Researcher: A glutamate, one residue from the C-terminus, stands out at this site on the ribosome-associated translation inhibitor RaiA. The binder is an antibody Fv.

The target sequence is: MQVQFVSKKHAIPDAVKAFVITKLEKLQKISQSSMQRIEVIVSRAQRKKSSTSEVVVELVADVQHKRVAFKEMGQNLYQSFYRVFEKVESAVARRKKIARPRISRLKKVVEEIEE

The starting antibody is: VH: DVQLQESGPSLVKPSQTLSLTCSVTGDSITSRAWSWIRKFPGNRLEYMGYVLSNGNTAYNPSLKSRISITRDTSKNQYYLDLNSVTTEDTATYYCANAAGRYWGQGTLVTVSA VL: DIVLTQSPATLSVTPGNSVSLSCRASQSVDSFLHWYQQKSHESPRLLIKAATFRMSGIPSRFSGSGSGTDFTLSINSVETEDFGMYFCQQSYSSHRTFGGGTKLEIK

Modelled complex:
Amino acid sequence: MQVQFVSKKHAIPDAVKAFVITKLEKLQKISQSSMQRIEVIVSRAQRKKSSTSEVVVELVADVQHKRVAFKEMGQNLYQSFYRVFEKVESAVARRKKIARPRISRLKKVVEEIEE
Amino acid sequence: DVQLQESGPSLVKPSQTLSLTCSVTGDSITSRAWSWIRKFPGNRLEYMGYVLSNGNTAYNPSLKSRISITRDTSKNQYYLDLNSVTTEDTATYYCANAAGRYWGQGTLVTVSA
Amino acid sequence: DIVLTQSPATLSVTPGNSVSLSCRASQSVDSFLHWYQQKSHESPRLLIKAATFRMSGIPSRFSGSGSGTDFTLSINSVETEDFGMYFCQQSYSSHRTFGGGTKLEIK
Repeated sequence: MQVQFVSKKHAIPDAVKAFVITKLEKLQKISQSSMQRIEVIVSRAQRKKSSTSEVVVELVADVQHKRVAFKEMGQNLYQSFYRVFEKVESAVARRKKIARPRISRLKKVVEEIEE
Repeated sequence: DVQLQESGPSLVKPSQTLSLTCSVTGDSITSRAWSWIRKFPGNRLEYMGYVLSNGNTAYNPSLKSRISITRDTSKNQYYLDLNSVTTEDTATYYCANAAGRYWGQGTLVTVSA
Repeated sequence: DIVLTQSPATLSVTPGNSVSLSCRASQSVDSFLHWYQQKSHESPRLLIKAATFRMSGIPSRFSGSGSGTDFTLSINSVETEDFGMYFCQQSYSSHRTFGGGTKLEIK
């Protein structure tokens, strides 16, 4: 599986890249659909009324000749990736008419990065 | 339960290569990321580098010309090679998984003429 | 390099009292900041992962807070087994670094 990581003013640690690839490989097996031209984009969002930046994660891929995108934000990379994977898991579950895979919980994301 | 154990020489001469082995039981070496960390006299810890489950490595830039971390999946072991050592490389060397949950007991390596 | 500055260097405390240990990063490490304990003649022990997540088996008197550049390890009602060295460590960069440590000792 080939994934292009793009960082815009927020680094993507090597352990996060490895975790993302592993999770996407698991989801591809469950969905029985090939994901191609995968881009993972990490950036910072400036809030107008706050000095606090949020971390934005966008996952873009070709699935069955359609370009799909999942975008979420959070207080840190752990939370933002957790939220993106929640969306991906929900989309897989709906499409395959199965129970949502329970492979992305925030605590589990925290525990599994760098494993 | 995952267990790690360092092995190798306790005394190495300057200019030689320091070679250490970490033996892993309770999990496959390819299922996790694995690291080497050392503690100098005076309680200073240094992260030396790690190997990811996919085989990619990352090294401390100050060591990058001298360090190699490799694996042998048939023996379920991973290794540290540190070239051209000096007395400043005297430390206790630890193997650990990169998440820091599992650690070896540490092995003291002295670099002395 | 991401420099982690721990303060104080030494913290003397009477058992039963509470303490806070500081770790400041030279640049944001997001929440990729972890806390270790190391007692004499032992290997490091991971207490808190990702700034706030207490590891299984770690007593509830330990807690972590902070994000970005400023992080705190709190020990509520210090016990005699808690004395030793405490280190923060960041994994935001592939060049992972430790702080210089705080020695927690009996007053």

How do they meet?

Modeller: That glutamate, Glu114, forms a salt bridge with light-chain Arg96 and a hydrogen bond with light-chain Ser91. Glu115 pairs with heavy-chain arginines, while light-chain Phe32 lies against Pro13, Val16, Leu77 and Tyr78. Residues without a chain label are the target's, and numbering runs sequentially along each chain. All structures and outcomes here are predicted rather than measured.

Researcher: What do heavy-chain L52R and A98R do, together with light-chain R54L?

Modeller: They are expected to enhance affinity greatly, and this becomes the parent sequence, the base for further changes. Heavy-chain Arg52 replaces leucine's packing against Asp14 with a salt bridge. Heavy-chain Arg98 hydrogen-bonds to the Glu115 backbone, where alanine only grazed Glu114. Light-chain Leu54 just brushes Lys107. Positive charge plausibly suits these acidic spots, though no single change can be credited.

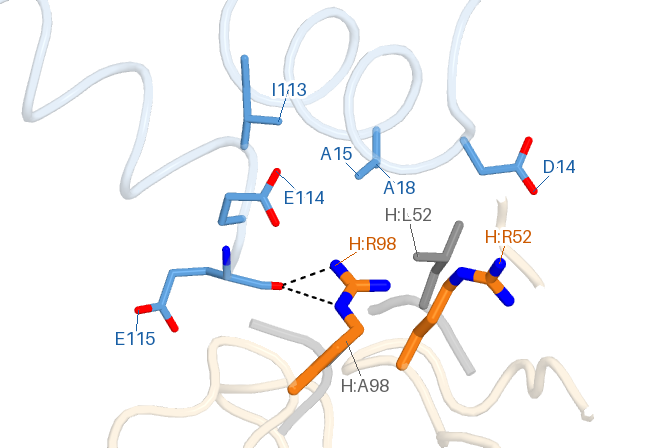
Heavy-chain A98R and L52R near Asp14, Glu114 and Glu115, with old side chains gray, new ones orange and target residues blue. In every panel, a dashed line is a polar contact in that particular model; the description keeps to bonds found in a majority of the models.

Researcher: And heavy-chain A33T and A99G with light-chain V29I?

Modeller: The modelled interface improves, so all three are kept. Their own contacts, marginal or absent, stay the same and do not explain it. Nearby, heavy-chain Asn97 gains a hydrogen bond to Glu115, and heavy-chain Arg98 one to the Glu114 backbone, perhaps because the loop settles differently.

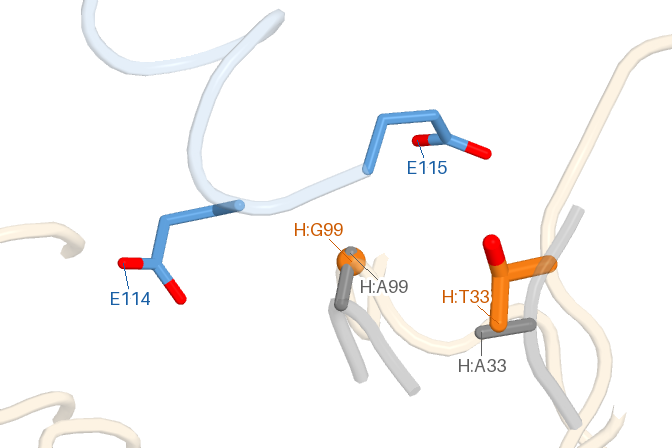
Heavy-chain A99G and A33T beside Glu114 and Glu115.

Researcher: What about heavy-chain R32Y with light-chain S31D and S91K?

Modeller: That design ranks far worse. In the parent sequence, heavy-chain Arg32 pairs with Glu115, while light-chain Ser31 and Ser91 hydrogen-bond to Asn76 and Glu114 respectively. The variant cannot be placed reliably, so the loss of those interactions is only an inference.

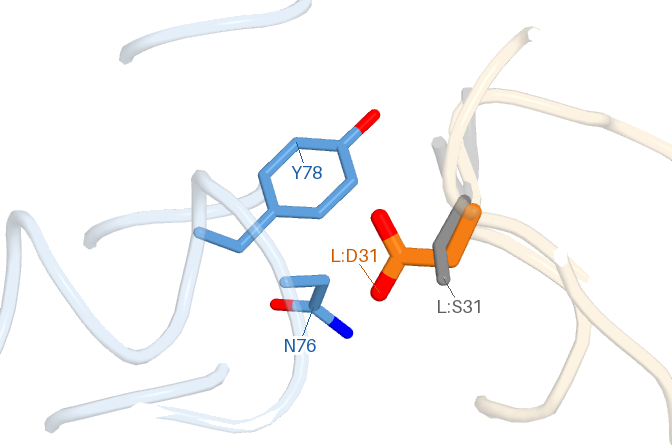
Light-chain S31D near Asn76 and Tyr78, overlaid on the parent's pose.

Researcher: How do heavy-chain R52L and R98L fare with light-chain T52I?

Modeller: The antibody is predicted to bind much more weakly. Heavy-chain Leu98 loses arginine's bonds to the Glu114 and Glu115 backbone, and its side chain has no donor to replace them. That seems the likeliest cause, since heavy-chain Arg52 by now only skims Ala18, which its replacement rests against, and light-chain position 52 makes no lasting contact.

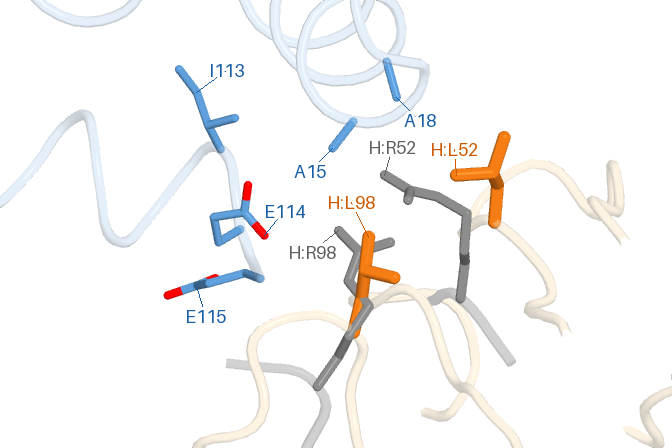
Heavy-chain R98L and R52L with Ala18, Glu114 and Glu115.

Researcher: Suppose the light chain takes S31I, S91R and Y92F.

Modeller: The combination is predicted to be strongly deleterious, and its binding geometry is uncertain. It removes hydroxyls from residues that hydrogen-bond to Asn76, Glu114 and the Ala11 backbone. Arginine may also be too bulky for serine's place, despite the attractive charge of Glu114.

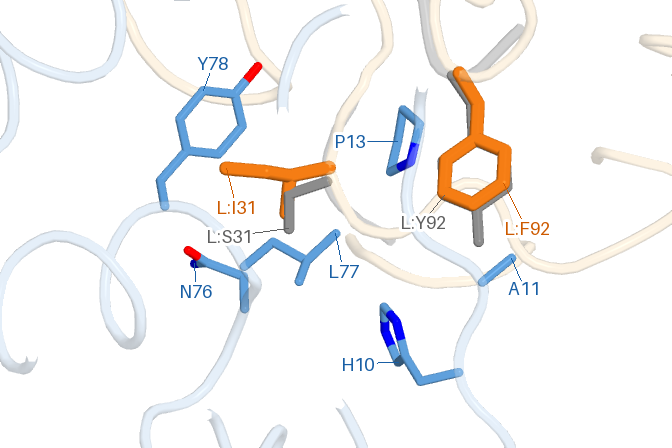
Light-chain Y92F and S31I with Ala11, Pro13, Asn76 and Tyr78.

Researcher: And light-chain D30L, A50S and S91R?

Modeller: These are expected to reduce affinity sharply, and no dependable pose emerges. Light-chain Asp30 hydrogen-bonds to His10 and the Leu77 backbone, which leucine's side chain cannot do. Light-chain Ala50 sits against Tyr78 and Val110, where serine may be too polar. The serine bonding to Glu114 is again replaced.

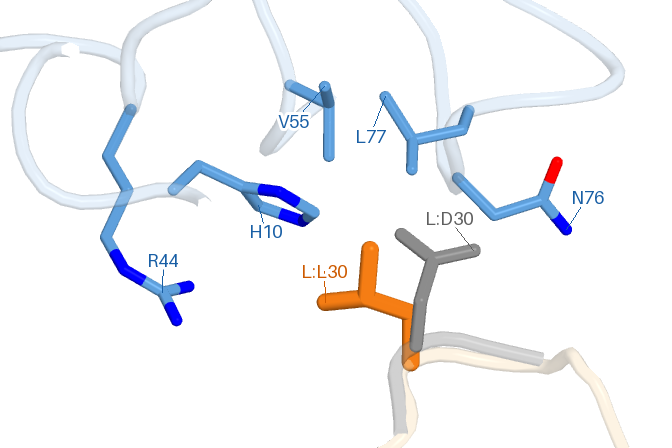
Light-chain D30L near His10, Asn76 and Leu77, overlaid on the parent's pose.

Researcher: What does heavy-chain S53R do alone?

Modeller: It is predicted to be neutral and is not kept. Serine has no stable contact and arginine only grazes Glu115, so the added charge apparently finds no firm partner.

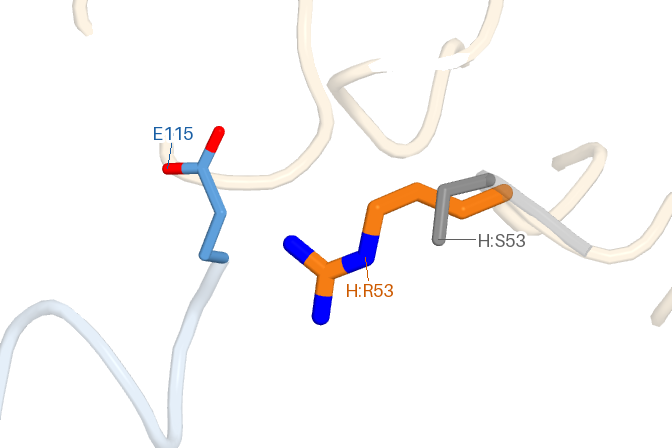
Heavy-chain S53R near Glu115.

Researcher: How about heavy-chain R32Y with light-chain D30T and R96I?

Modeller: This ranks far worse, with no trustworthy placement. The changes remove the arginines that form salt bridges with Glu115 and Glu114, plus the aspartate bonding to His10 and Leu77. Any of those losses could matter.

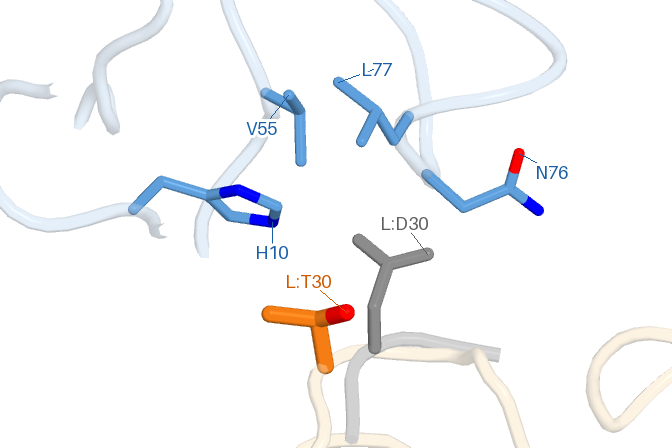
Light-chain D30T with His10, Asn76 and Leu77.

Researcher: What about light-chain Y92F by itself?

Modeller: It is predicted to be beneficial and joins the parent sequence. Tyrosine's hydrogen bond to the Ala11 backbone goes, but phenylalanine keeps the packing against Ala11 and Pro13 and adds His10. The ring seems to fit better without its hydroxyl. The earlier setback involving this change therefore probably comes from its companions.

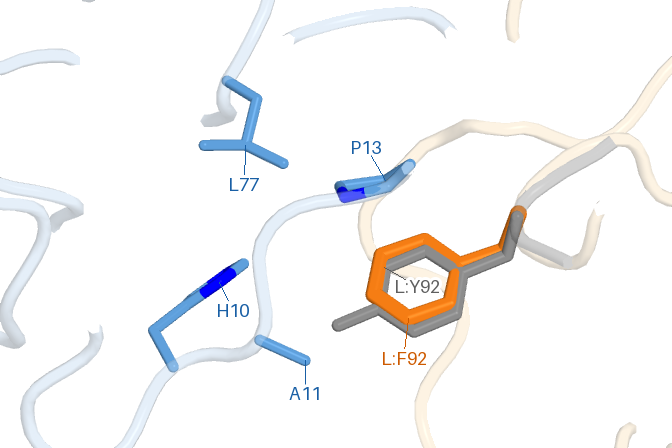
Light-chain Y92F beside His10, Ala11 and Pro13.

Researcher: And heavy-chain N97L with light-chain S31A and L54T?

Modeller: Predicted affinity hardly moves, and the parent sequence stays. Heavy-chain Leu97 and light-chain Ala31 give up hydrogen bonds to Glu115 and Asn76 but lie against those residues, while light-chain Thr54 loses a faint touch on Lys107. A salt bridge gained between heavy-chain Arg101 and Glu115 may compensate.

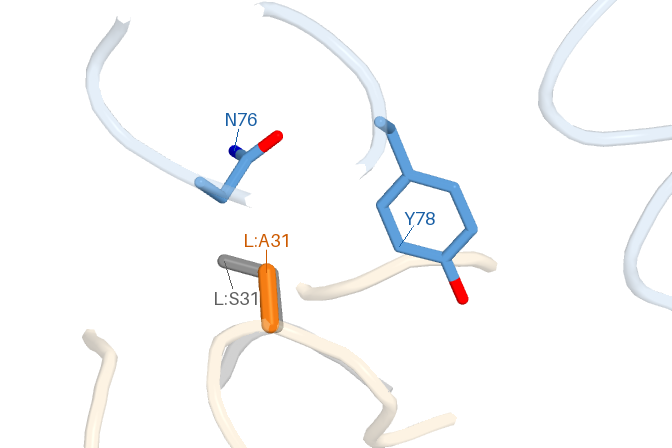
Light-chain S31A beside Asn76 and Tyr78.

Researcher: What follows from heavy-chain T33I and R98T with light-chain F92Y?

Modeller: The modelled interface deteriorates greatly. Heavy-chain Thr98 bonds to Glu114 but lacks arginine's hold on the backbone of both glutamates, and light-chain Tyr92 regains its Ala11 bond while losing His10 and Pro13. Heavy-chain Ile33 brushes Asp14, Ala15 and Ala18 instead of Glu115. Other heavy-chain residues also gain contacts with Asp14, suggesting a shift away from the target's tail.

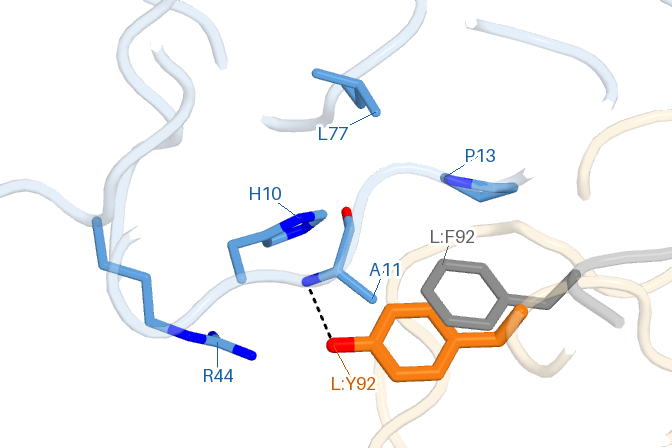
Light-chain F92Y with His10, Ala11 and Pro13.

Researcher: Consider heavy-chain R98K with light-chain K49R and S94A.

Modeller: It ranks about level and is not adopted. Heavy-chain Lys98 loses the backbone bonds, but light-chain Arg49, a framework residue, adds a salt bridge to Glu115, possibly offsetting that. Light-chain position 94 scarcely reaches Asp14 either way.

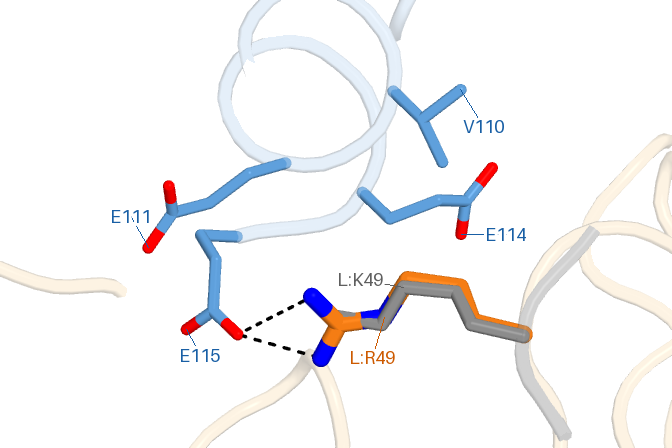
Light-chain K49R near Val110, Glu114 and Glu115.

Researcher: What of heavy-chain R32N with light-chain H34L and F92M?

Modeller: Much weaker binding is predicted. Heavy-chain Asn32 loses the Glu115 salt bridge, light-chain Leu34 loses histidine's hydrogen bond to Glu114, and light-chain Arg96 no longer pairs with Glu114. Light-chain Met92 keeps Ala11 and Pro13 but not His10. Loosening both glutamates together is a plausible cause.

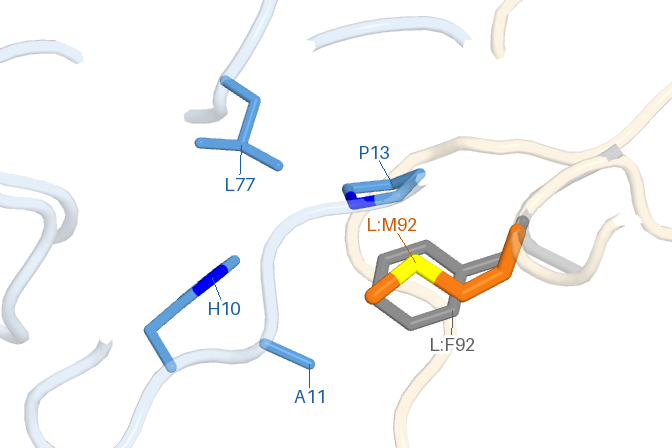
Light-chain F92M beside His10, Ala11 and Pro13.

Researcher: And heavy-chain N97H alone?

Modeller: It is expected to leave affinity about the same, so asparagine stays. Histidine rests against Glu115 instead of hydrogen-bonding to it, as leucine does, suggesting that this bond is dispensable.

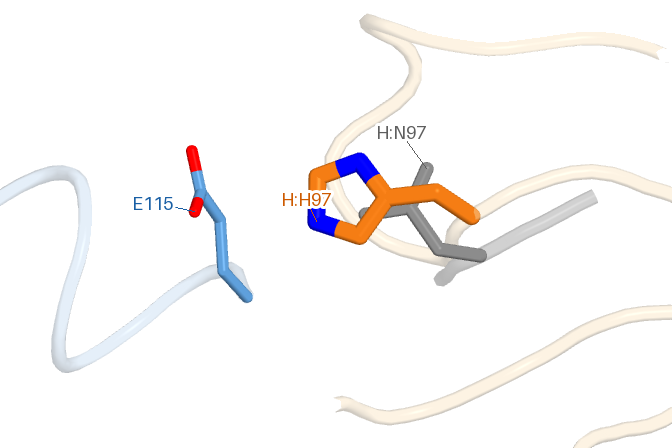
Heavy-chain N97H beside Glu115.

Researcher: What does light-chain F32R do?

Modeller: It is predicted to be severely deleterious. Phenylalanine nestles among Pro13, Val16, Leu77, Tyr78 and Ile113, a largely hydrophobic patch. The variant has no reliable pose, but burying a charge there would probably be costly.

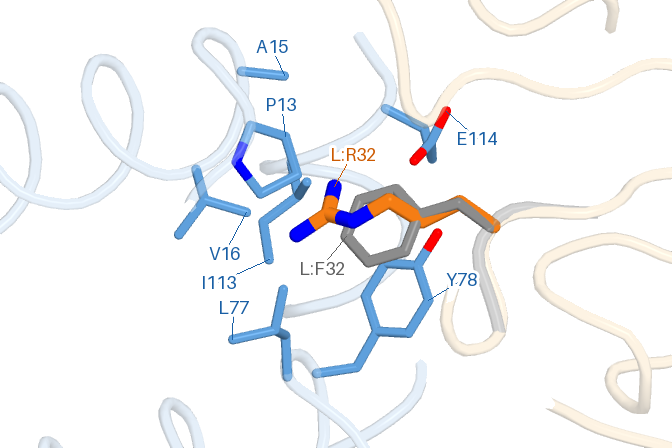
Light-chain F32R among Pro13, Val16, Leu77, Tyr78 and Ile113, overlaid on the parent's pose.

Researcher: And light-chain F32L with heavy-chain T33I and R98F?

Modeller: That design ranks far worse and cannot be positioned with confidence. Leucine may underfill the same patch, while heavy-chain Phe98 cannot supply arginine's hydrogen bonds. Heavy-chain Thr33 has little contact to lose, but the effects cannot be separated.

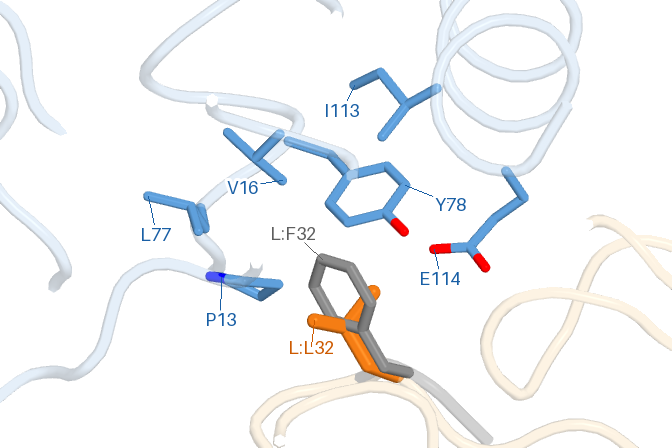
Light-chain F32L with Pro13, Val16, Leu77 and Tyr78.

Researcher: How does light-chain F92S fare?

Modeller: It is expected to reduce affinity greatly. Serine merely grazes Pro13, where phenylalanine covers His10, Ala11 and Pro13. Elsewhere, light-chain Phe32 loses Ile113 and heavy-chain Arg98 loses its Glu114 bond, so the ring may steady the wider interface.

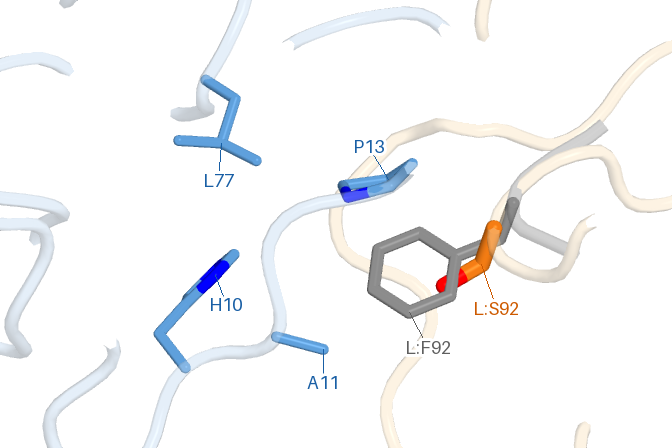
Light-chain F92S near His10, Ala11 and Pro13.

Researcher: What about heavy-chain N97P with light-chain S31L and F32Y?

Modeller: Together they are predicted to be highly deleterious, leaving the pose unresolved. The side chains that hydrogen-bond to Glu115 and Asn76 are gone, proline may distort its loop, and tyrosine brings a hydroxyl to the hydrophobic patch. Which matters most is unclear.

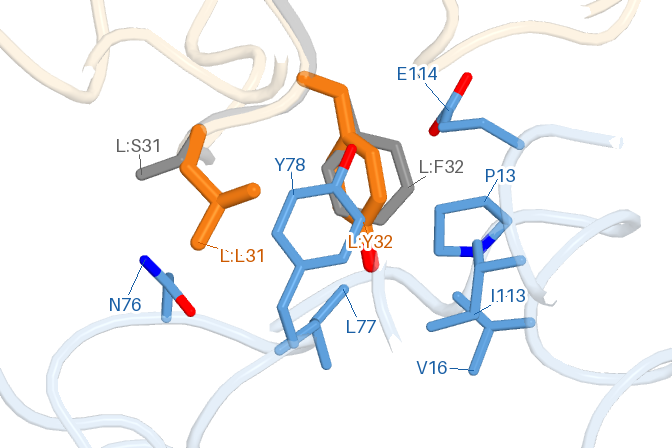
Light-chain F32Y and S31L near Val16, Asn76, Leu77 and Tyr78, overlaid on the parent's pose.

Researcher: Which design ranks best overall?

Modeller: The one carrying heavy-chain A33T, L52R, A98R and A99G with light-chain V29I, R54L and Y92F. It ranks far better than the start, and its interface is predicted with confidence.

Its sequence is: VH: DVQLQESGPSLVKPSQTLSLTCSVTGDSITSRTWSWIRKFPGNRLEYMGYVRSNGNTAYNPSLKSRISITRDTSKNQYYLDLNSVTTEDTATYYCANRGGRYWGQGTLVTVSA VL: DIVLTQSPATLSVTPGNSVSLSCRASQSIDSFLHWYQQKSHESPRLLIKAATFLMSGIPSRFSGSGSGTDFTLSINSVETEDFGMYFCQQSFSSHRTFGGGTKLEIK

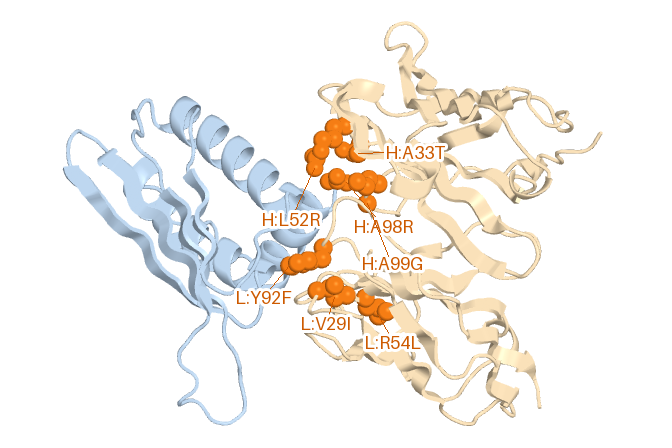
The whole final complex, with the target pale blue, the antibody pale orange and side chains that differ from the start as orange spheres.

Researcher: So what does this target want from a binder?

Modeller: The predictions favor two phenylalanines: light-chain Phe32 in the patch around Val16 and Leu77, and light-chain Phe92 against His10, Ala11 and Pro13. Single changes argue against arginine at the former, and against serine or, less strongly, tyrosine at the latter.

They also favor positive charges and hydrogen-bond donors around Glu114 and Glu115: heavy-chain Arg32 and Arg98, and light-chain His34, Ser91 and Arg96. Light-chain Asp30 supplies polar contacts to His10 and Leu77. Support for these comes from grouped changes, so it is less certain. Heavy-chain positions 53 and 97 allow some variation.

Extra positive charge alone brings no assured gain, and every design with lysine or arginine at light-chain position 91 ranks far worse. The predictions favor keeping that residue small and polar, and avoiding uncharged replacements for the arginines that hold the target's acidic tail.